A minibinder against a bacterial phytanoyl-CoA dioxygenase

The starting design is a helical minibinder of 86 residues that lays its second and third helices against a mostly loop-built surface of the target, a bacterial phytanoyl-CoA dioxygenase.

Target: MMFFRTFWPNTHRITMLNIAELKAFELNGYHVIDNLLSTKLLEQTREAFDQLESYRNLIDLDGFFLQIASHSDLYSAIASILNSPPQLLQFDGINRQQGQGDQTWHADFFFYCDRPLMLNVGIYLDDLELSNGPLYVVPKSHHFGQTPPSNSDHLSNQLSLTVSAGSAVIFDCALWHRGGGNVSDQPRRAIFPTYGHYWMKRFESWMPEPTSTRFPNADTAELRTLLGISLEEPSAYSGYDEKLMVRKDSDGNWI

Starting design: SDLADIFKKQLKQLEEKSKGLPELDQKLVKQMVKSMSDIIDGKIKFYEEQLKAGGEDSEKLKKKLEEEIQSMINNLNNKFFEPFGR

The structures and binding effects here are all model predictions, and experiments might show something different.

Binder residues L21, D25, L28, V29, F80 and F84 gather around the target's W199. Along helix 2, binder D25 forms a salt bridge with target R115, Q31 hydrogen-bonds to target D114, and M32, S35, M36 and I39 lie against target F111. From helix 3, K79 makes a backbone hydrogen bond with target K201. Each step mutates the binder in the best design so far, the incumbent.

The first step, L to I at position 24, likely ties with the incumbent on binding. Both residues, early in helix 2, touch target R115 and hydrogen-bond to it through the backbone, which is probably indifferent to the swap. The pose shifts and binder D25 gains a hydrogen bond to target Y198, to no net advantage. L24 stays.

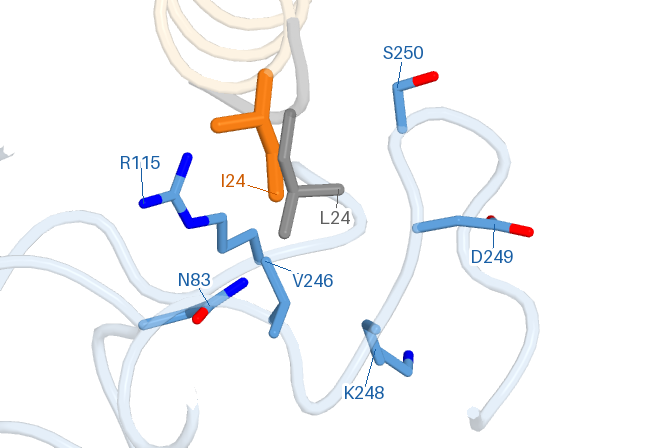
L to I at position 24 near target R115, with the old side chain gray, the new one orange and target residues blue. In every panel, a dashed line is a polar contact in that particular model; the text goes by what most predictions agree on, which may be fewer bonds.

Changing V to L at position 29 together with K to I at position 79 is predicted to weaken the interaction greatly. V29 sits against target W199, while K79 lies along target M118 besides bonding to K201. The variant cannot be placed reliably on the target. Leucine may crowd the tryptophan, or branched isoleucine may be a poor substitute for lysine's long chain, but the two effects cannot be separated. Neither mutation is kept.

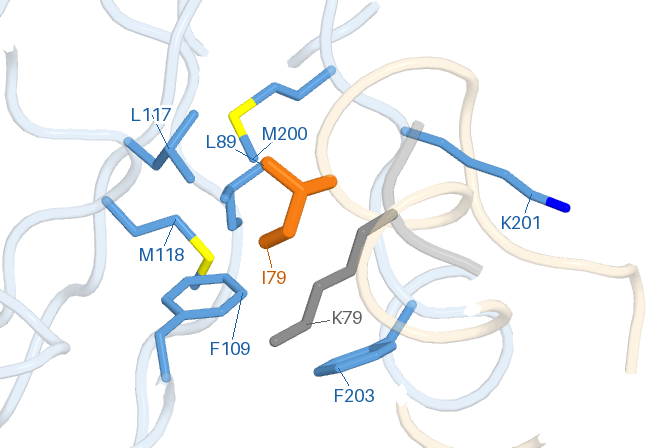
K to I at position 79, overlaid on the earlier pose, with target M118, M200 and K201.

With Q to R at position 31, the modelled interaction suffers badly. Glutamine hydrogen-bonds to target D114, including its backbone, and arginine might seem a natural partner for that acid. Yet no dependable pose emerges. Perhaps the longer side chain does not fit, or its charge sits poorly near target R115. The incumbent stands.

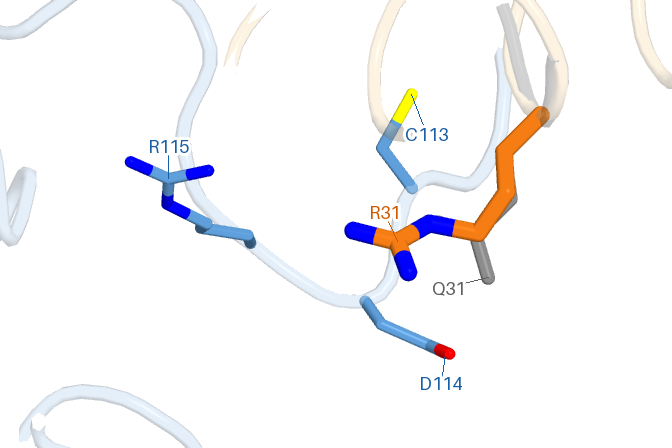
Q to R at position 31, overlaid on the earlier pose, with target C113, D114 and R115.

Following D to L at position 25 and K to W at position 79, the complex shows severely impaired predicted binding. Leucine cannot reproduce the salt bridge to target R115, and tryptophan brings a bulky ring to where lysine runs along target M118. Either could explain why the binder finds no clear placement, and both are dropped.

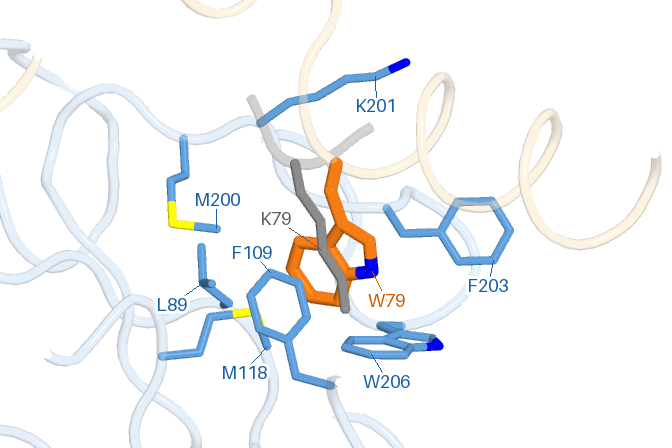
K to W at position 79, with target F109, M118, K201 and F203.

Next, L to S at position 21 likely loses to the incumbent by a wide margin. L21, in the loop before helix 2, rests against target W199, and with serine the pose becomes uncertain. A small polar side chain presumably leaves part of the indole ring uncovered, suggesting that this loop helps anchor the binder. Leucine is retained.

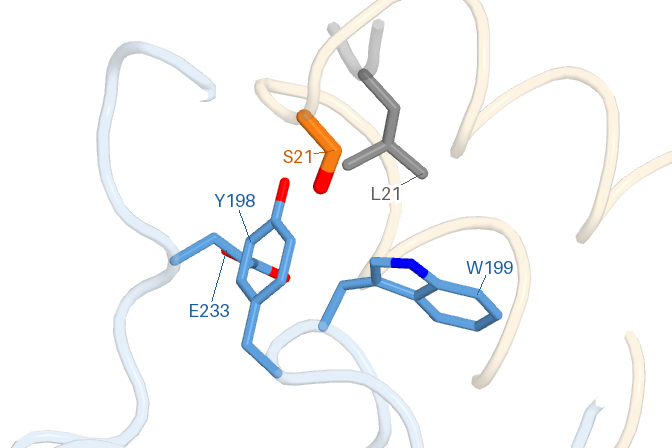
L to S at position 21, with target Y198, W199 and E233.

The pair Q to S at position 31 and M to L at position 32 is predicted to strengthen the interaction. Serine gives up one hydrogen bond to target D114 but keeps the one to its backbone. Where methionine touched target F111 and L117, leucine meets F109, F111 and C113. The pose shifts, binder S35 moves from target F111 to Y112, and binder M72 reaches F111. The shorter side chains may let helix 2 seat more snugly, though neither can claim the gain alone. This variant becomes the incumbent.

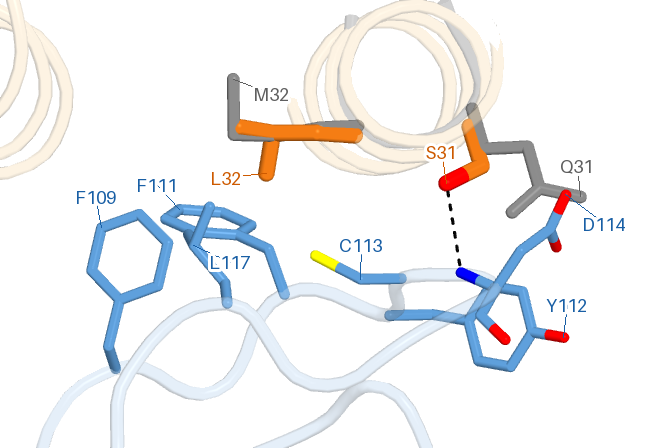
Q to S at position 31 and M to L at position 32, with the old binder overlaid on the new pose beside target F109, F111 and D114.

On changing N to R at position 75, the computed interaction benefits. Asparagine at this helix 3 position touches target F109 in the incumbent, whereas arginine lies against F111. The pose adjusts again, and binder L32 leaves F109. Arginine's long chain and flat, charged tip suit an aromatic neighbor, which may explain the gain. R75 is carried forward.

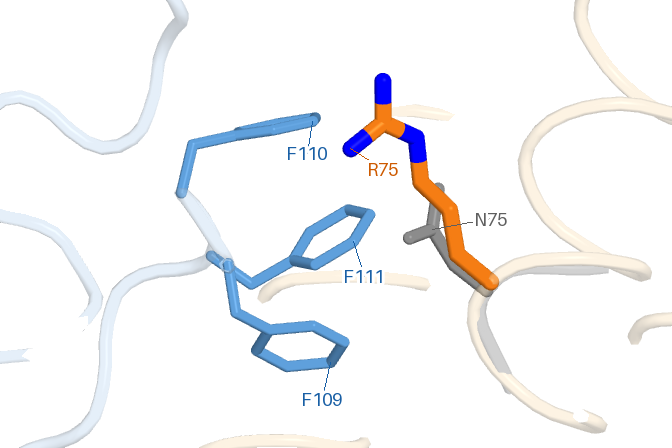
N to R at position 75, with the old binder overlaid on the new pose beside target F109, F110 and F111.

After D to T at position 25, predicted binding falls sharply. The incumbent's aspartate pairs with target R115 and both touches and hydrogen-bonds to W199, while the threonine variant has no trustworthy pose. This time the position changes alone, so the aspartate itself appears important, probably for its charge and geometry. D25 stays.

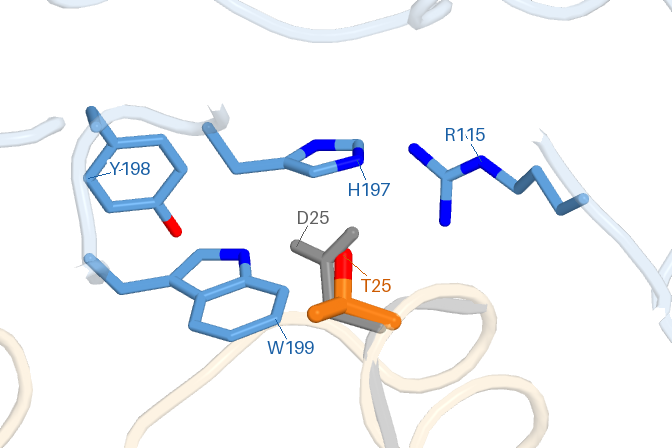
D to T at position 25, overlaid on the earlier pose, with target R115, Y198 and W199.

Against the incumbent, S to E at position 31 with L to Q at position 32 likely loses heavily. Serine's bond to the target D114 backbone and leucine's contacts with F111 and C113 disappear. The binder adopts a different pose in which neither new residue holds the target consistently. An acid beside D114 and a polar amide in a greasy patch are both plausible culprits. The pair is discarded.

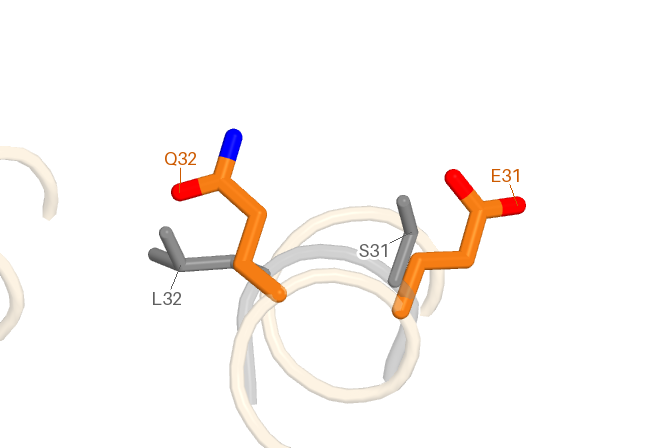
S to E at position 31 and L to Q at position 32, with the old binder overlaid on the new pose and no target residue near enough to draw.

Combining S to T at position 35 with F to W at position 84 greatly weakens the modelled interaction. Threonine keeps the hydrogen bond to the target Y112 backbone while leaning toward F111. Tryptophan, in the binder's tail, reaches target W199, which F84 no longer touches consistently. Binder D25, L32 and E82 also gain contacts, with target Y198, L117 and K201 respectively. These contacts do not explain the loss, a reminder that a busier interface need not be a better one. Neither mutation is kept.

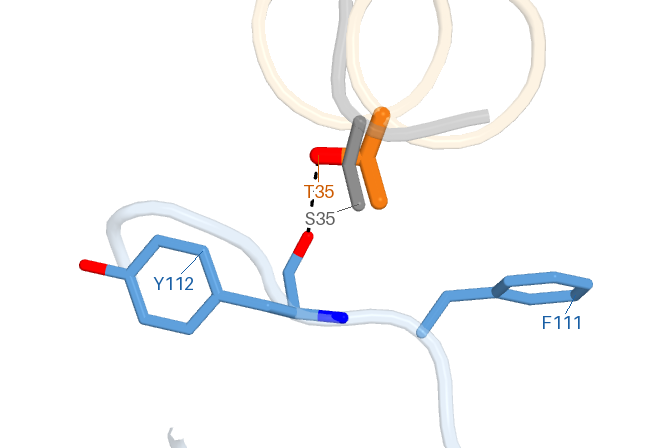
S to T at position 35, with target F111 and Y112.

With K to E at position 27, the predicted interaction is essentially unaffected. This helix 2 lysine initially bonded to the backbone of target S250, but by now it only grazes D114, as does glutamate. Tolerance of a charge reversal suggests a peripheral position. K27 remains.

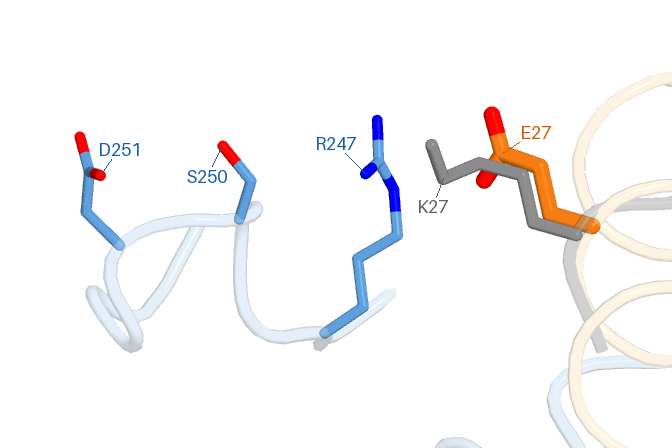
K to E at position 27, with target R247, S250 and D251.

Following I to M at position 73, the complex shows about the same computed binding. Neither side chain makes lasting contact with the target from this spot on helix 3. Binder R75 slips off target F111 at no evident cost, so that contact may not be the whole reason arginine helped. The incumbent is unchanged.

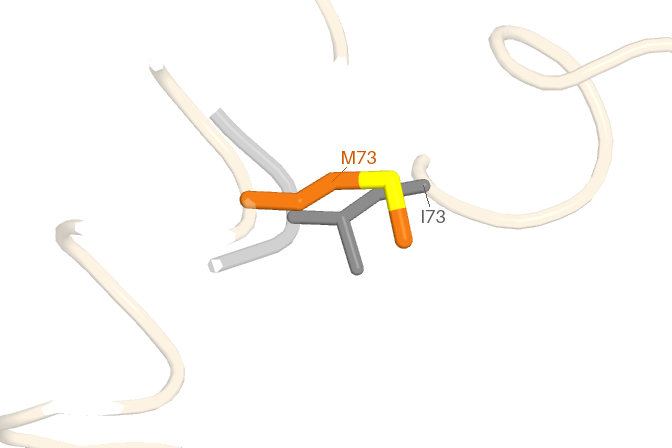
I to M at position 73, with no target residue near enough to draw.

Changing R to D at position 86 likely ties with the incumbent. The terminal arginine lies near the like charge of target K201, and aspartate removes that repulsion without finding a stable partner. A flexible chain end probably feels such a charge only weakly. R86 is left in place.

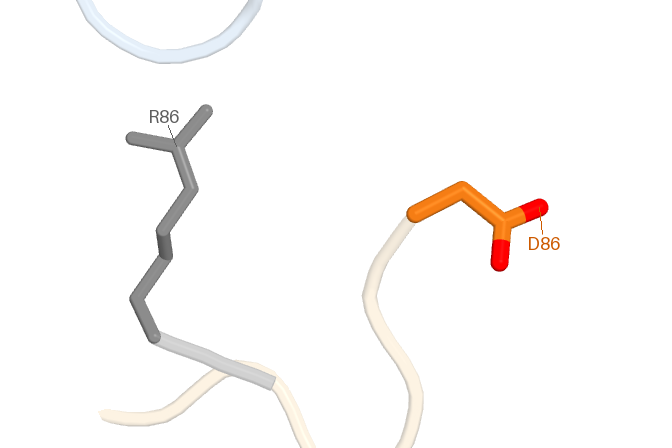
R to D at position 86, with the old binder overlaid on the new pose and no target residue near enough to draw.

The mutation I to Y at position 39 is predicted to strengthen the interaction. In the incumbent, isoleucine reaches only target F111, while tyrosine spans F110 and F111. Binder L32 picks up target L117, although D25 loses its hydrogen bond to W199, and S35 and R75 lose their close contacts with Y112 and F111. Covering the neighboring phenylalanines with an aromatic ring seems to outweigh those losses. Y39 joins the incumbent.

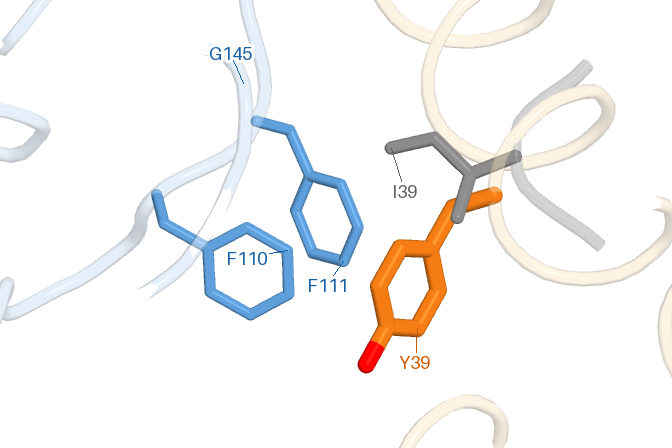
I to Y at position 39, with target F110, F111 and G145.

With L to I at position 28 and L to Y at position 32, the modelled interaction suffers. L28 nestles among target C113, R115, L117, H197 and W199, and isoleucine retains only R115 and W199. Tyrosine keeps target F111 and L117 but misses F109 and C113. As the pose shifts, binder D25 trades its salt bridge for hydrogen bonds to target Y198 and W199, and L24 loses its backbone bond to R115. Shape seems to matter here as well as hydrophobicity, though the blame cannot be divided. Both leucines stay.

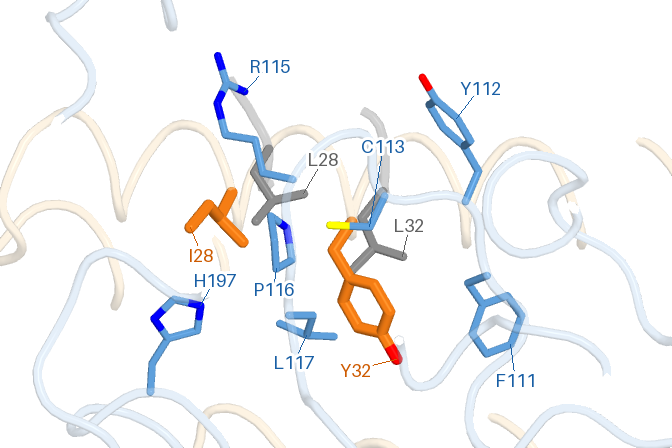
L to I at position 28 and L to Y at position 32, with target F111, C113, R115 and L117.

Following L to E at position 28 and N to K at position 77, predicted binding is severely impaired. The binder takes a different pose, with glutamate out of leucine's pocket and merely brushing target R56. N77 only skimmed target K201, and lysine has no consistent partner. The cost of burying a charge at position 28 is the likelier cause, although it is not tested alone. Neither mutation is carried forward.

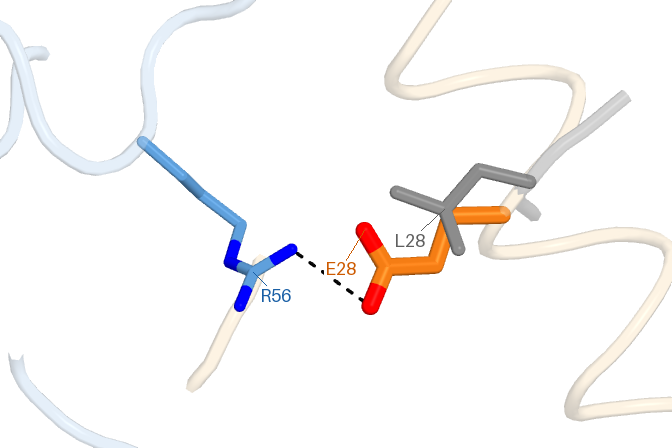
L to E at position 28, with the old binder overlaid on the new pose and target R56 drawn.

Against the incumbent, D to E at position 25 with L to Q at position 32 likely loses by a large margin, and no reliable pose is found. Glutamate preserves the charge but may be too long to fit between target R115 and W199. Glutamine again puts a polar group where leucine meets target F109, F111, C113 and L117, which could be enough by itself. The incumbent holds.

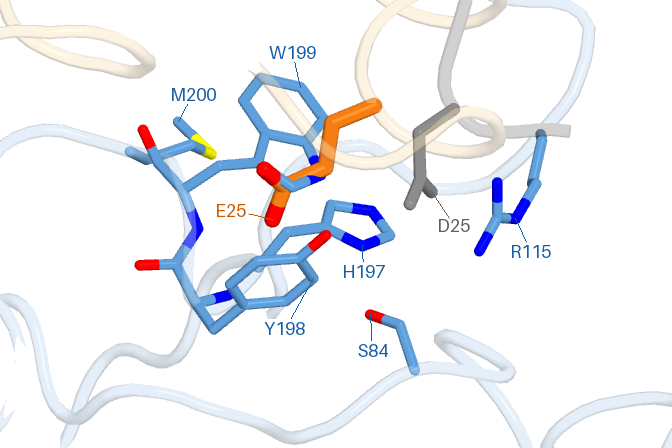
D to E at position 25, overlaid on the earlier pose, with target R115, H197 and W199.

The best design overall carries Q to S at position 31, M to L at position 32, I to Y at position 39 and N to R at position 75. It is predicted to bind far better than the starting design, with a confidently modelled interface.

Final design: SDLADIFKKQLKQLEEKSKGLPELDQKLVKSLVKSMSDYIDGKIKFYEEQLKAGGEDSEKLKKKLEEEIQSMINRLNNKFFEPFGR

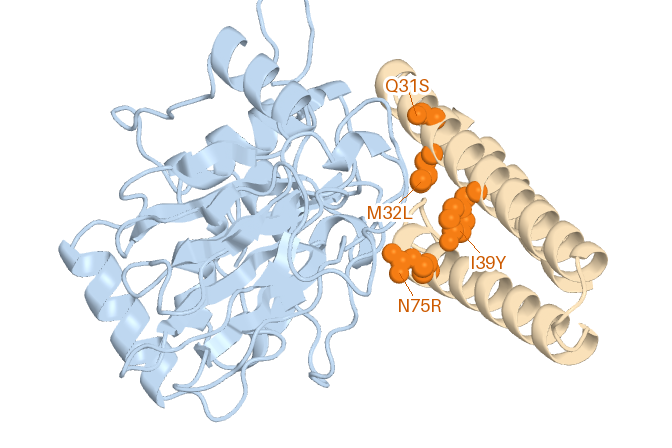
The whole final complex, with the target pale blue, the binder pale orange and side chains that differ from the start as orange spheres.

The predictions favor a binder that covers two hydrophobic patches on this target. Around target W199, they favor leucines at binder positions 21 and 28, supported by V29 and F80. Around target F109 to F111, they favor leucine at 32 and tyrosine at 39, with M36 and M72 alongside. Arginine is preferred to asparagine at 75, though it keeps no steady contact in the final complex.

The favored polar anchors are aspartate at binder position 25 for target R115, small serines at 31 and 35 for the backbones of target D114 and Y112, and lysine at 79, lying along target F109, M118 and F203 and bonding to K201 through its backbone. Positions 24, 27, 73 and 86 tolerate the substitutions tried. The predictions argue against replacing D25, putting long charged side chains at 31, or placing polar ones at 21, 28 or 32, though the evidence at 28 and 32 comes only from paired mutations.